The binder, a nanobody, covers an acidic surface of bacterial phosphoribosyl-AMP cyclohydrolase, where a helix lies beside glycine-rich loops carrying several hydrophobic side chains. All structures here are computed models, and the binding outcomes drawn from them are predictions, not measurements.

Target sequence: MIKKTLLLSTLVLTMAGCATSAQGEDSTSTTNETQKETPVITLSDVEEAQQEWAENIIAIGEASLESDEKAEEKALETLENLYAYDDGQVLFKPTKAAEVPFRGTKDEALSYFVGGDIAEDGGFALEPWTDIRFDNHDTILNGDTAISSGVYYFTSGGTNEEVKVEYTFGYIMDEDGDLKIQLHHSSVPFG

Starting binder: QVQLQESGGGLVQAGGSLRLSCTTSGFTLKNYIISWFRQAPGEEREFVGAINVGLDTTDYADSVEGRFTISRDNAKNTFYLQMNSLKTEDTAVYYCARLGGFNEDITNPANYHVWGQGTQVTVSS

The two are predicted to dock like this:
Amino acid sequence: MIKKTLLLSTLVLTMAGCATSAQGEDSTSTTNETQKETPVITLSDVEEAQQEWAENIIAIGEASLESDEKAEEKALETLENLYAYDDGQVLFKPTKAAEVPFRGTKDEALSYFVGGDIAEDGGFALEPWTDIRFDNHDTILNGDTAISSGVYYFTSGGTNEEVKVEYTFGYIMDEDGDLKIQLHHSSVPFG
Amino acid sequence: QVQLQESGGGLVQAGGSLRLSCTTSGFTLKNYIISWFRQAPGEEREFVGAINVGLDTTDYADSVEGRFTISRDNAKNTFYLQMNSLKTEDTAVYYCARLGGFNEDITNPANYHVWGQGTQVTVSS
């Protein structure tokens, strides 16, 4: 025999990894566990957040080929869904922001993504980008927060060449188990 | 759809003047960089000048500075290239184009992703 019944638990172990999912642990029926379960961010959660961010940035660029209004609508949706601006402070220093380098409000971030009231903003997402791939260097997991640094590569819709950019993202998991960006610092390599 | 369309090309004598128009649709005149390029037969596209709408600044190639002026009319969604003191070497197809949002080198045509069809300018001696 085979306690490899438990070995299909290896599959379970793989699913659980070293980190635990926060959203799946609500054992609501028993109250003798008086402590609420704290959300726990996993590496998989970070990777999914990165993929979702990439898809949304690409979608803003696609929408811009239809109209400014569609691009702005998609960008606002991206900021509301993926960034923590409605939940608290966000520290955002985007790559090409020089005169107003810190985008501490949703409107300032919107201006960076699609152009707006800040004159230097040509609209980062309006390149447009056709692909964005992450190459994570390292990730710090700490309960319901995570910080990840690495390189992402943006493929230009015009040149089809990649632009190499370095990132640090900080995340917090909300009550619904969704990661929200609290920190985004982005720069081109020094040179 | 986002589109650019040039007009106003034609035949003009050296020393004369001509004004080209670039009409835009699908986007408003805000923080974009719009540029003019030209292409003579057998040559690559050459940067002529740019307007940064957000900063309200212009930049020109050395070969045209002082003779060419870029302006805009927001109500008509139109950019203009005013060309004065024309020379035979200004003969080319002129294009307007919008720079990609990453704001790379404005003189490199590869960084422009929306182009007009072009309008022919011929300067006779």
């Amino acid at each position: 025999m085979i306690k490899k019944t438990l070995l299909l638990s290896t599959l379970v172990l793989t699913m659980a990894g070293c980190a635990t999912s926060a959203q799946g642990e609500d054992s609501t029926s028993t109250t003798n566990e008086t402590q609420k379960e704290t959300p726990v961010i996993t590496l998989s959660d970070v990777e999914e957040a990165q993929q979702e961010w990439a898809e949304n940035i690409i979608a803003i660029g696609e929408a811009s080929l239809e109209s400014d209004e569609k691009a702005e609508e998609k960008a606002l949706e991206t900021l509301e869904n993926l960034y923590a601006y409605d939940d608290g402070q966000v520290l955002f220093k985007p790559t090409k922001a020089a005169e107003v380098p810190f985008r501490g409000t949703k409107d300032e971030a919107l201006s960076y993504f699609v152009g707006g009231d800040i004159a230097e903003d040509g609209g980062f997402a309006l390149e447009p980008w056709t692909d964005i791939r992450f190459d994570n260097h390292d990730t710090i997991l700490n309960g319901d927060t995570a910080i990840s640094s690495g390189v992402y590569y943006f493929t230009s819709g015009g040149t089809n060449e990649e632009v190499k950019v370095e990132y640090t993202f900080g995340y917090i998991m909300d009550e619904d188990g969704d990661l929200k960006i609290q920190l985004h610092h982005s720069s081109v390599p020094f040179g | 759809q986002v589109q650019l369309q040039e007009s106003g090309g034609g035949l003009v004598q050296a020393g004369g003047s001509l004004r080209l128009s670039c009409t835009t649709s699908g986007f408003t005149l805000k923080n974009y960089i719009i540029s003019w390029f030209r292409q003579a037969p057998g040559e690559e596209r050459e940067f002529v000048g740019a307007i940064n709408v957000g900063l309200d600044t212009t930049d020109y190639a050395d070969s045209v500075e002082g003779r060419f002026t870029i302006s805009r009319d927001n109500a008509k969604n139109t950019f203009y290239l005013q060309m004065n003191s024309l020379k035979t070497e200004d003969t080319a197809v002129y294009y307007c184009a919008r720079l990609g949002g990453f704001n790379e080198d404005i003189t490199n045509p590869a960084n422009y992703h929306v182009w007009g069809q072009g309008t022919q300018v011929t300067v006779s001696s």

Numbering is sequential along each chain. Initially, the binder's CDR1 meets target Asp68 and the loop around Ala119, while CDR3 reaches target Lys96, Phe124, Glu127 and Trp129.

In round 1, with N31K in place, the binder is predicted to bind worse. In CDR1, Asn31 hydrogen-bonds to the target backbone at Gly116, Ile118 and Asp121. Lysine trades these bonds for one to the target's Val114 backbone and a salt bridge with Glu72, apparently a poor substitute for a short amide fitted to the loop.

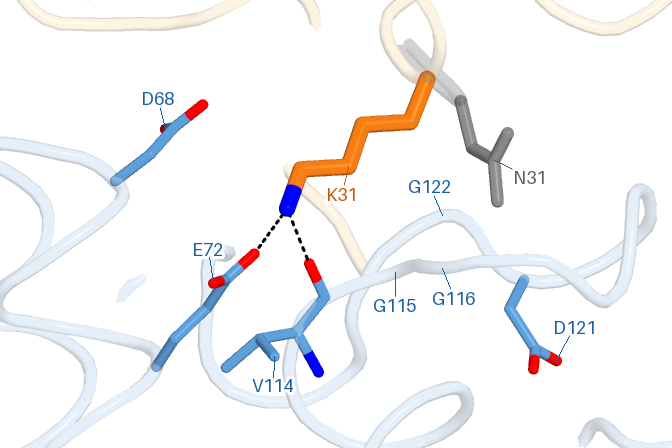
N31K near target Glu72, Val114 and Asp121, with the old side chain gray, the new one orange and target residues blue. Only one of the repeated predictions is pictured each time, with dashes for its possible hydrogen bonds; only those that persist from model to model count as bonds in the text.

In round 2, N111M is expected to leave the complex about as strong as before. This CDR3 position goes from grazing target Thr159 to lying against Gly158 and Thr159, but binder Val2 loses target Leu65, and the changes may cancel. The replacement is not kept.

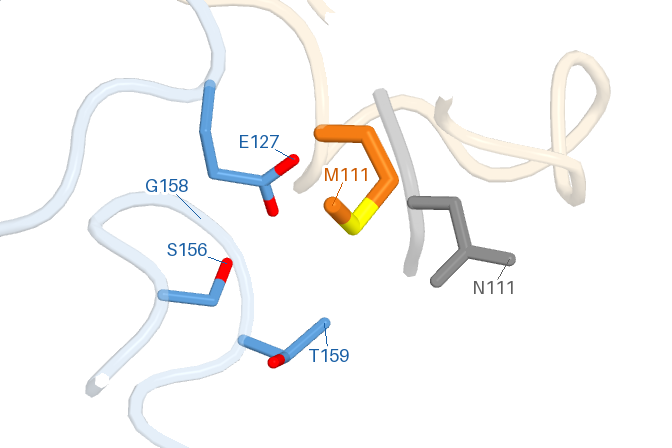
N111M beside target Gly158 and Thr159.

The round 3 variant, with K30A, G100R and A110N, is predicted to perform worse than the working design. All three positions remain marginal to the interface. The binder shifts and its Thr28 side chain loses a hydrogen bond to target Asp68, though no single replacement can be blamed.

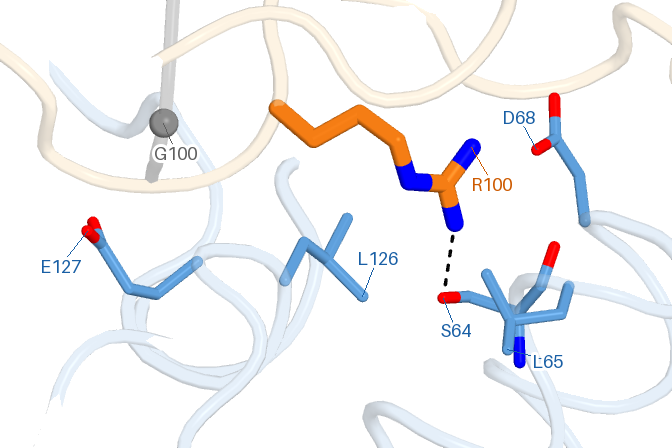
G100R near target Asp68, Leu126 and Glu127.

By the model's account, F27H, G54E and N111S in round 4 likely diminish binding greatly. The original residues only brush target Asp68, Ala119 and Thr159, respectively, and the variant cannot be placed reliably, so contacts do not explain the loss.

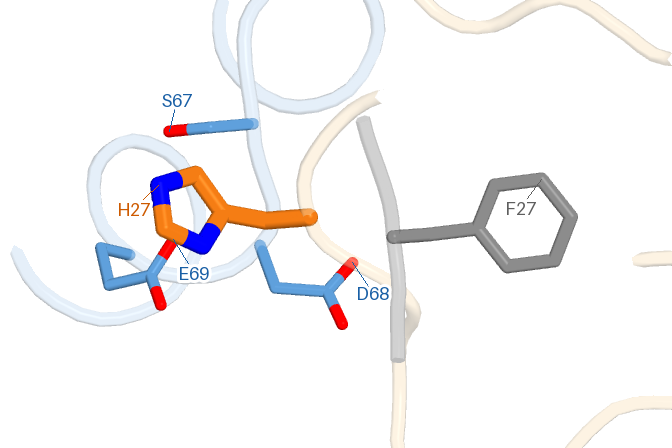
F27H overlaid on the earlier pose, near target Ser67, Asp68 and Glu69.

With T28H and G54V in round 5, predicted binding is far worse. In CDR1, His28 keeps the backbone hydrogen bond to target Asp68 but lacks the one from threonine's hydroxyl, and binder Tyr32 loses its bond there too. Val54 in CDR2 now rests on target Ala119, which apparently does not compensate.

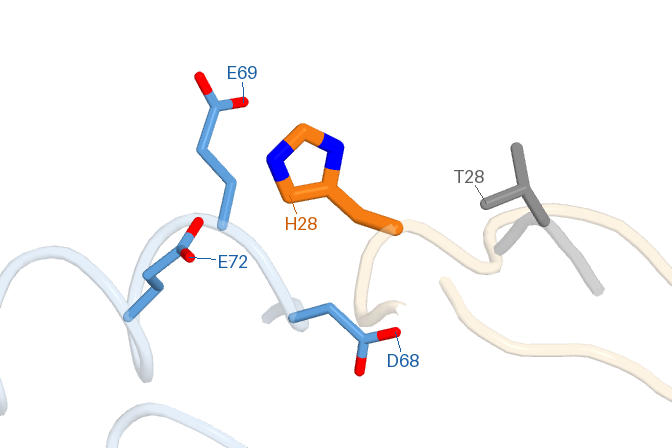
T28H near target Asp68, Glu69 and Glu72, with the old binder overlaid on the new pose.

In round 6, G54W and G101H are expected to weaken the complex severely. Binder Gly54 lies near target Ala119, and the backbone of Gly101 in CDR3 bonds to target Glu127. Bulky rings may not fit these sites, but no dependable pose is available to confirm this.

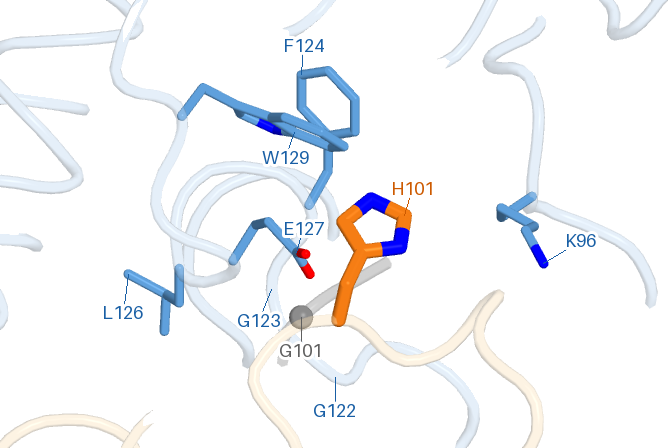
G101H overlaid on the earlier pose, near target Gly122, Leu126 and Glu127.

Round 7's variant, carrying Y32N, G101R and A110G, is predicted to fall far below the working design. Its placement is uncertain. It removes the CDR1 tyrosine that bonds to target Asp68 and leans on Leu126, and again enlarges binder Gly101; either could matter.

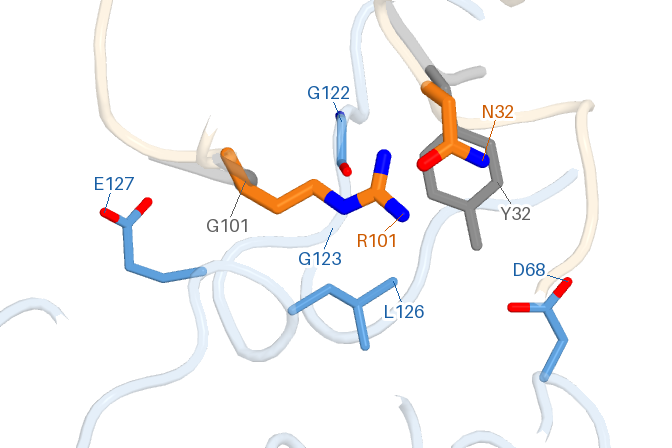
G101R and Y32N with target Asp68, Leu126 and Glu127.

Modelling suggests that T28R, K30H and F102I in round 8 diminish binding. Binder Arg28 forms salt bridges with target Glu69 and Glu72, but the pose shifts, and Ile102 in CDR3 lacks phenylalanine's contact with target Val163 and its backbone bond to Lys96. Complementary charge seems insufficient to offset such losses.

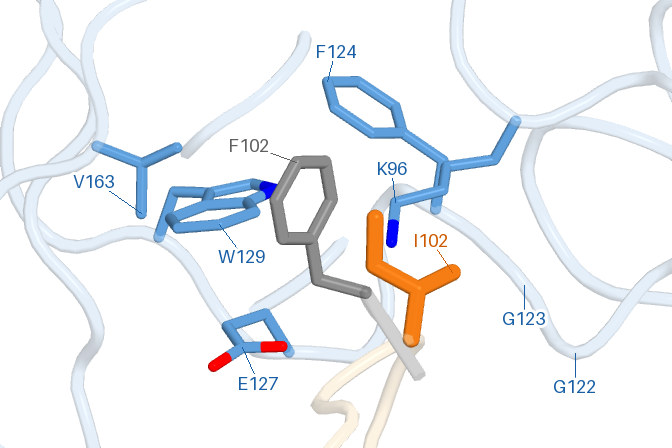
F102I among target Lys96, Phe124, Trp129 and Val163.

With G26H, N31Q and H113I in round 9, the binder is predicted to bind far worse. No convincing pose emerges. Glutamine may be too long for the backbone bonds of binder Asn31, and the isoleucine side chain cannot reproduce the hydrogen bonds from binder His113 to target Glu127.

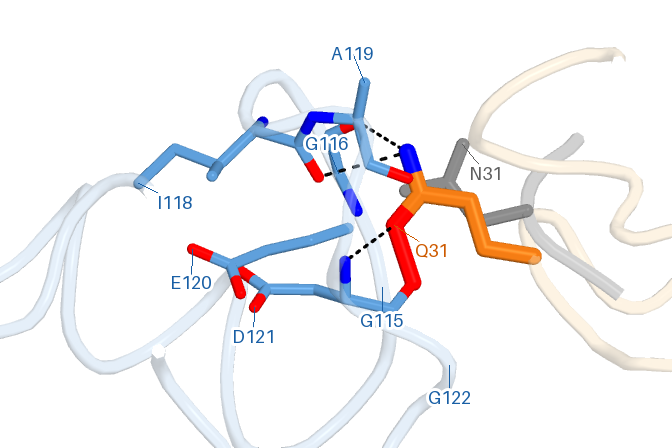
N31Q beside target Gly116, Ile118 and Asp121.

In round 10, G100Y and E104M are expected to leave binding essentially unchanged. In CDR3, Tyr100 gains a hydrogen bond to target Asp68 and contact with Leu126, while binder Met104 meets target Glu127. The pose shifts and binder Val2 and Thr28 lose interactions, perhaps offsetting the gains. Neither replacement is kept.

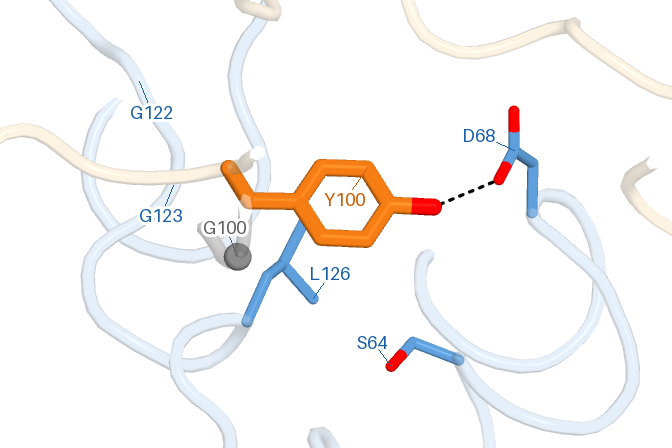
G100Y near target Asp68 and Leu126, with the old binder overlaid on the new pose.

The Y32L and G54N variant of round 11 performs far worse in prediction than the working design, still the starting sequence. Leucine lacks the hydroxyl that binder Tyr32 offers target Asp68, but without a trustworthy pose, and with CDR2 also altered, the cause remains open.

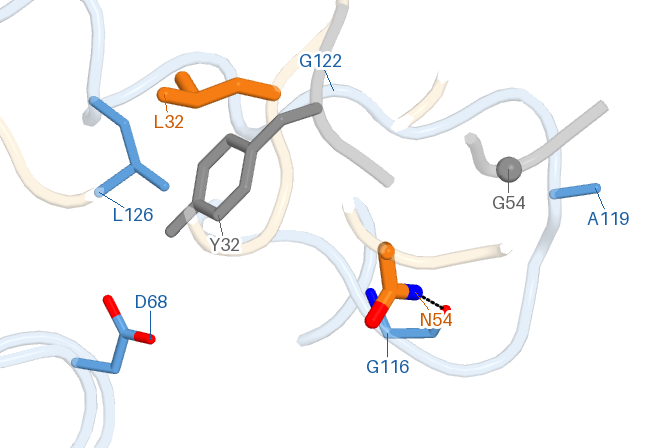
Y32L and G54N with target Asp68, Ala119 and Leu126.

According to the model, H113Y in round 12 likely enhances binding. Like histidine, tyrosine at this CDR3 position bonds to target Glu127 and lies against Pro128 and Gly158. It also reaches target Gly157 and hydrogen-bonds to Ser156, suggesting that a longer polar aromatic spans the two loops better. This becomes the working design.

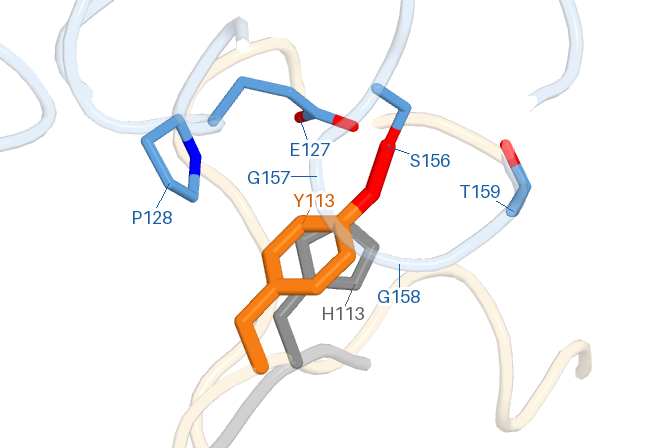
H113Y among target Glu127, Pro128, Ser156 and Gly158.

With Y32F, N103G and Y113G in round 13, modelled binding is far worse. Binder Phe32 cannot hydrogen-bond to target Asp68, and binder Gly113 gives up the tyrosine's contacts with both loops. These losses probably outweigh a new backbone bond from binder Gly103 to target Lys96 in the shifted pose.

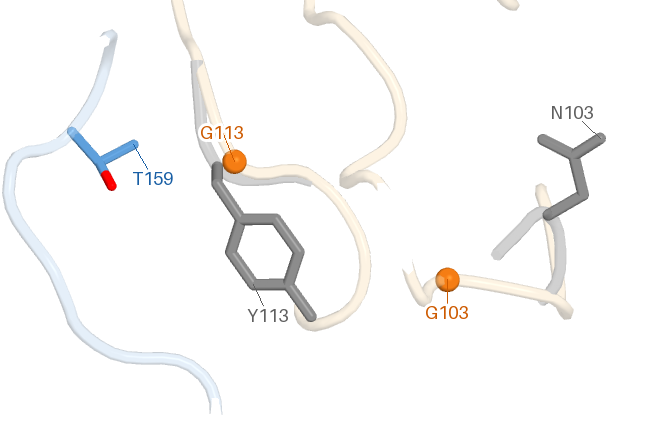
Y113G and N103G with target Thr159, the old binder overlaid on the new pose.

In round 14, N31D and R98F are expected to weaken the complex greatly. The variant has no reliable placement. Aspartate lacks the amide hydrogens that binder Asn31 can donate to the target backbone, and brings negative charge to an acidic loop. Arg98 in CDR3 has no consistent target contact beforehand, although its loss may contribute.

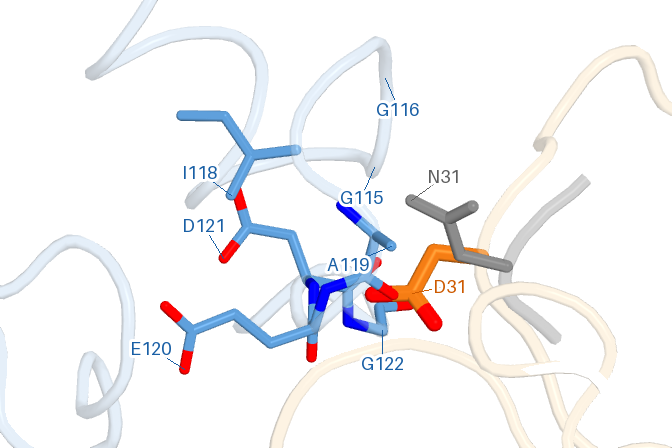
N31D overlaid on the earlier pose, near target Gly116, Glu120 and Asp121.

Round 15's variant, with F102W and N103S, is predicted to outperform the working design. Binder Trp102 retains contact with target Thr95, Lys96, Phe124, Glu127 and Trp129 and extends to Val163, plausibly filling this partly hydrophobic site more fully. Binder Ser103 hydrogen-bonds to target Glu127, which asparagine only skimmed. Their contributions cannot be separated, and both are carried forward.

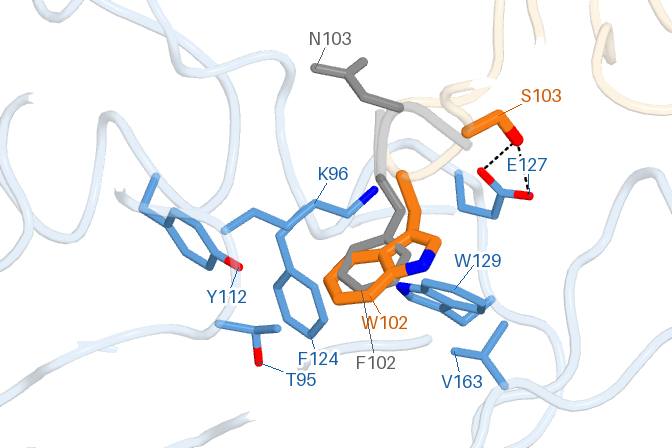
F102W and N103S among target Phe124, Glu127, Trp129 and Val163.

The model indicates that N31R and G101Y in round 16 likely diminish binding sharply. Binder Arg31 abandons asparagine's backbone partners for target Val114, Gly115 and a salt bridge with Asp68. Binder Tyr101 makes broad new contacts, but possibly crowds its neighbours: Trp102 loses target Phe124, and Ser103 its bond to target Glu127.

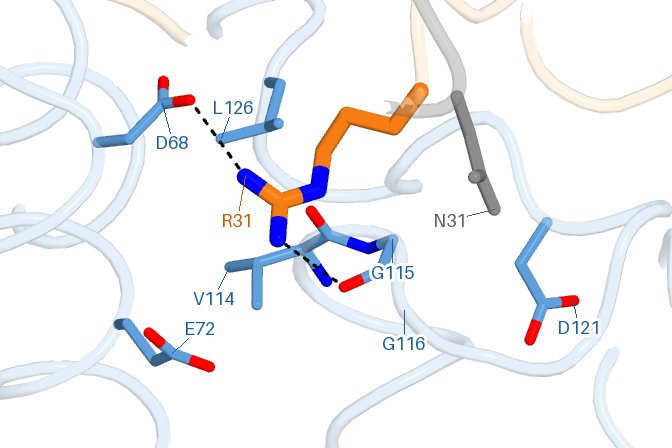
N31R near target Asp68, Val114 and Gly115.

With G101H and A110R in round 17, the binder is expected to bind worse. Arg110 in CDR3 gains a salt bridge with target Glu161. Binder His101 presses against target Gly123 and Glu127, while binder Trp102 and Ser103 lose interactions with that glutamate, again suggesting crowding.

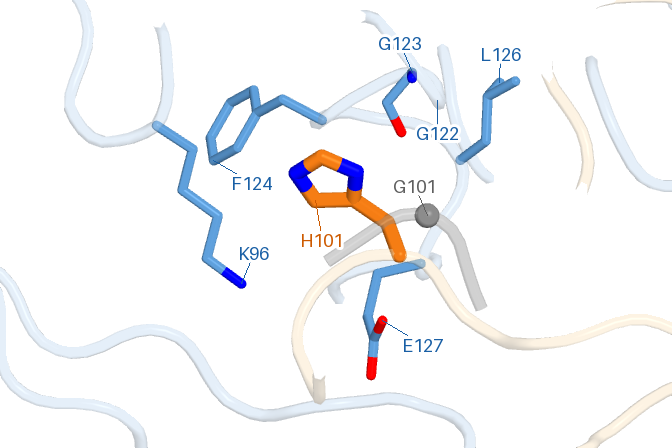
G101H beside target Gly123, Leu126 and Glu127.

In round 18, T28D, G100L and A110R are expected to strengthen the complex, and all are kept. Binder Leu100 adds hydrophobic contact with target Leu126, whereas binder Arg110 scarcely reaches the target. Binder Asp28 keeps the backbone bond to target Asp68 but sits near the like charges of Glu69 and Glu72, and binder Leu29 newly engages this helix. The gain cannot be assigned to one replacement.

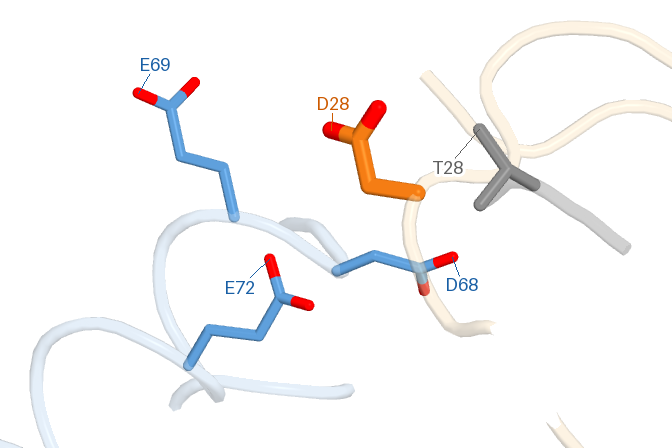
T28D beside target Asp68, Glu69 and Glu72.

The best design combines T28D, G100L, F102W, N103S, A110R and H113Y. It is predicted to bind far better than the start, with a confidently modelled interface.

Final binder: QVQLQESGGGLVQAGGSLRLSCTTSGFDLKNYIISWFRQAPGEEREFVGAINVGLDTTDYADSVEGRFTISRDNAKNTFYLQMNSLKTEDTAVYYCARLLGWSEDITNPRNYYVWGQGTQVTVSS

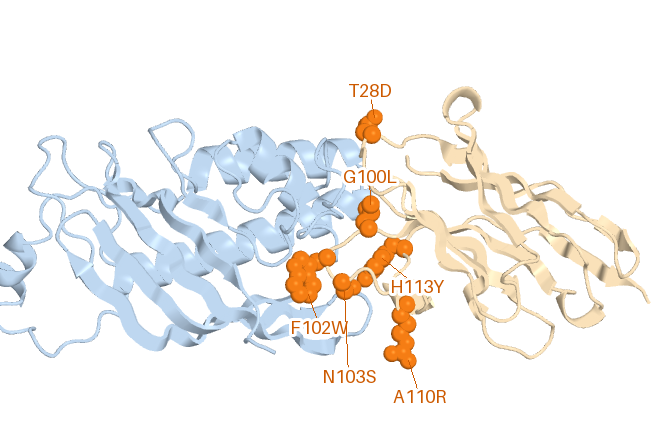
The final complex, with the target pale blue, the binder pale orange and side chains that differ from the start as orange spheres.

The predictions favor a binder whose CDR1 holds target Asp68 through the backbone at positions 28 and 29, and the target's loop backbone through Asn31. In CDR3 they favor tyrosine at 113, the only gain isolated by a single replacement, and a large aromatic at 102 against target Phe124, Trp129 and Val163. A small hydroxyl at 103 for target Glu127 and leucine at 100 for target Leu126 also appear suitable, though only tested in combination.

The predictions argue against replacing binder Asn31 or stripping the ring from position 113. Every variant altering binder Tyr32, Gly54 or Gly101 also fares worse, although always alongside other replacements. Adding positive charge is no dependable route on this acidic surface, where the models seem to prefer well-placed hydrogen bonds and close-fitting aromatic rings.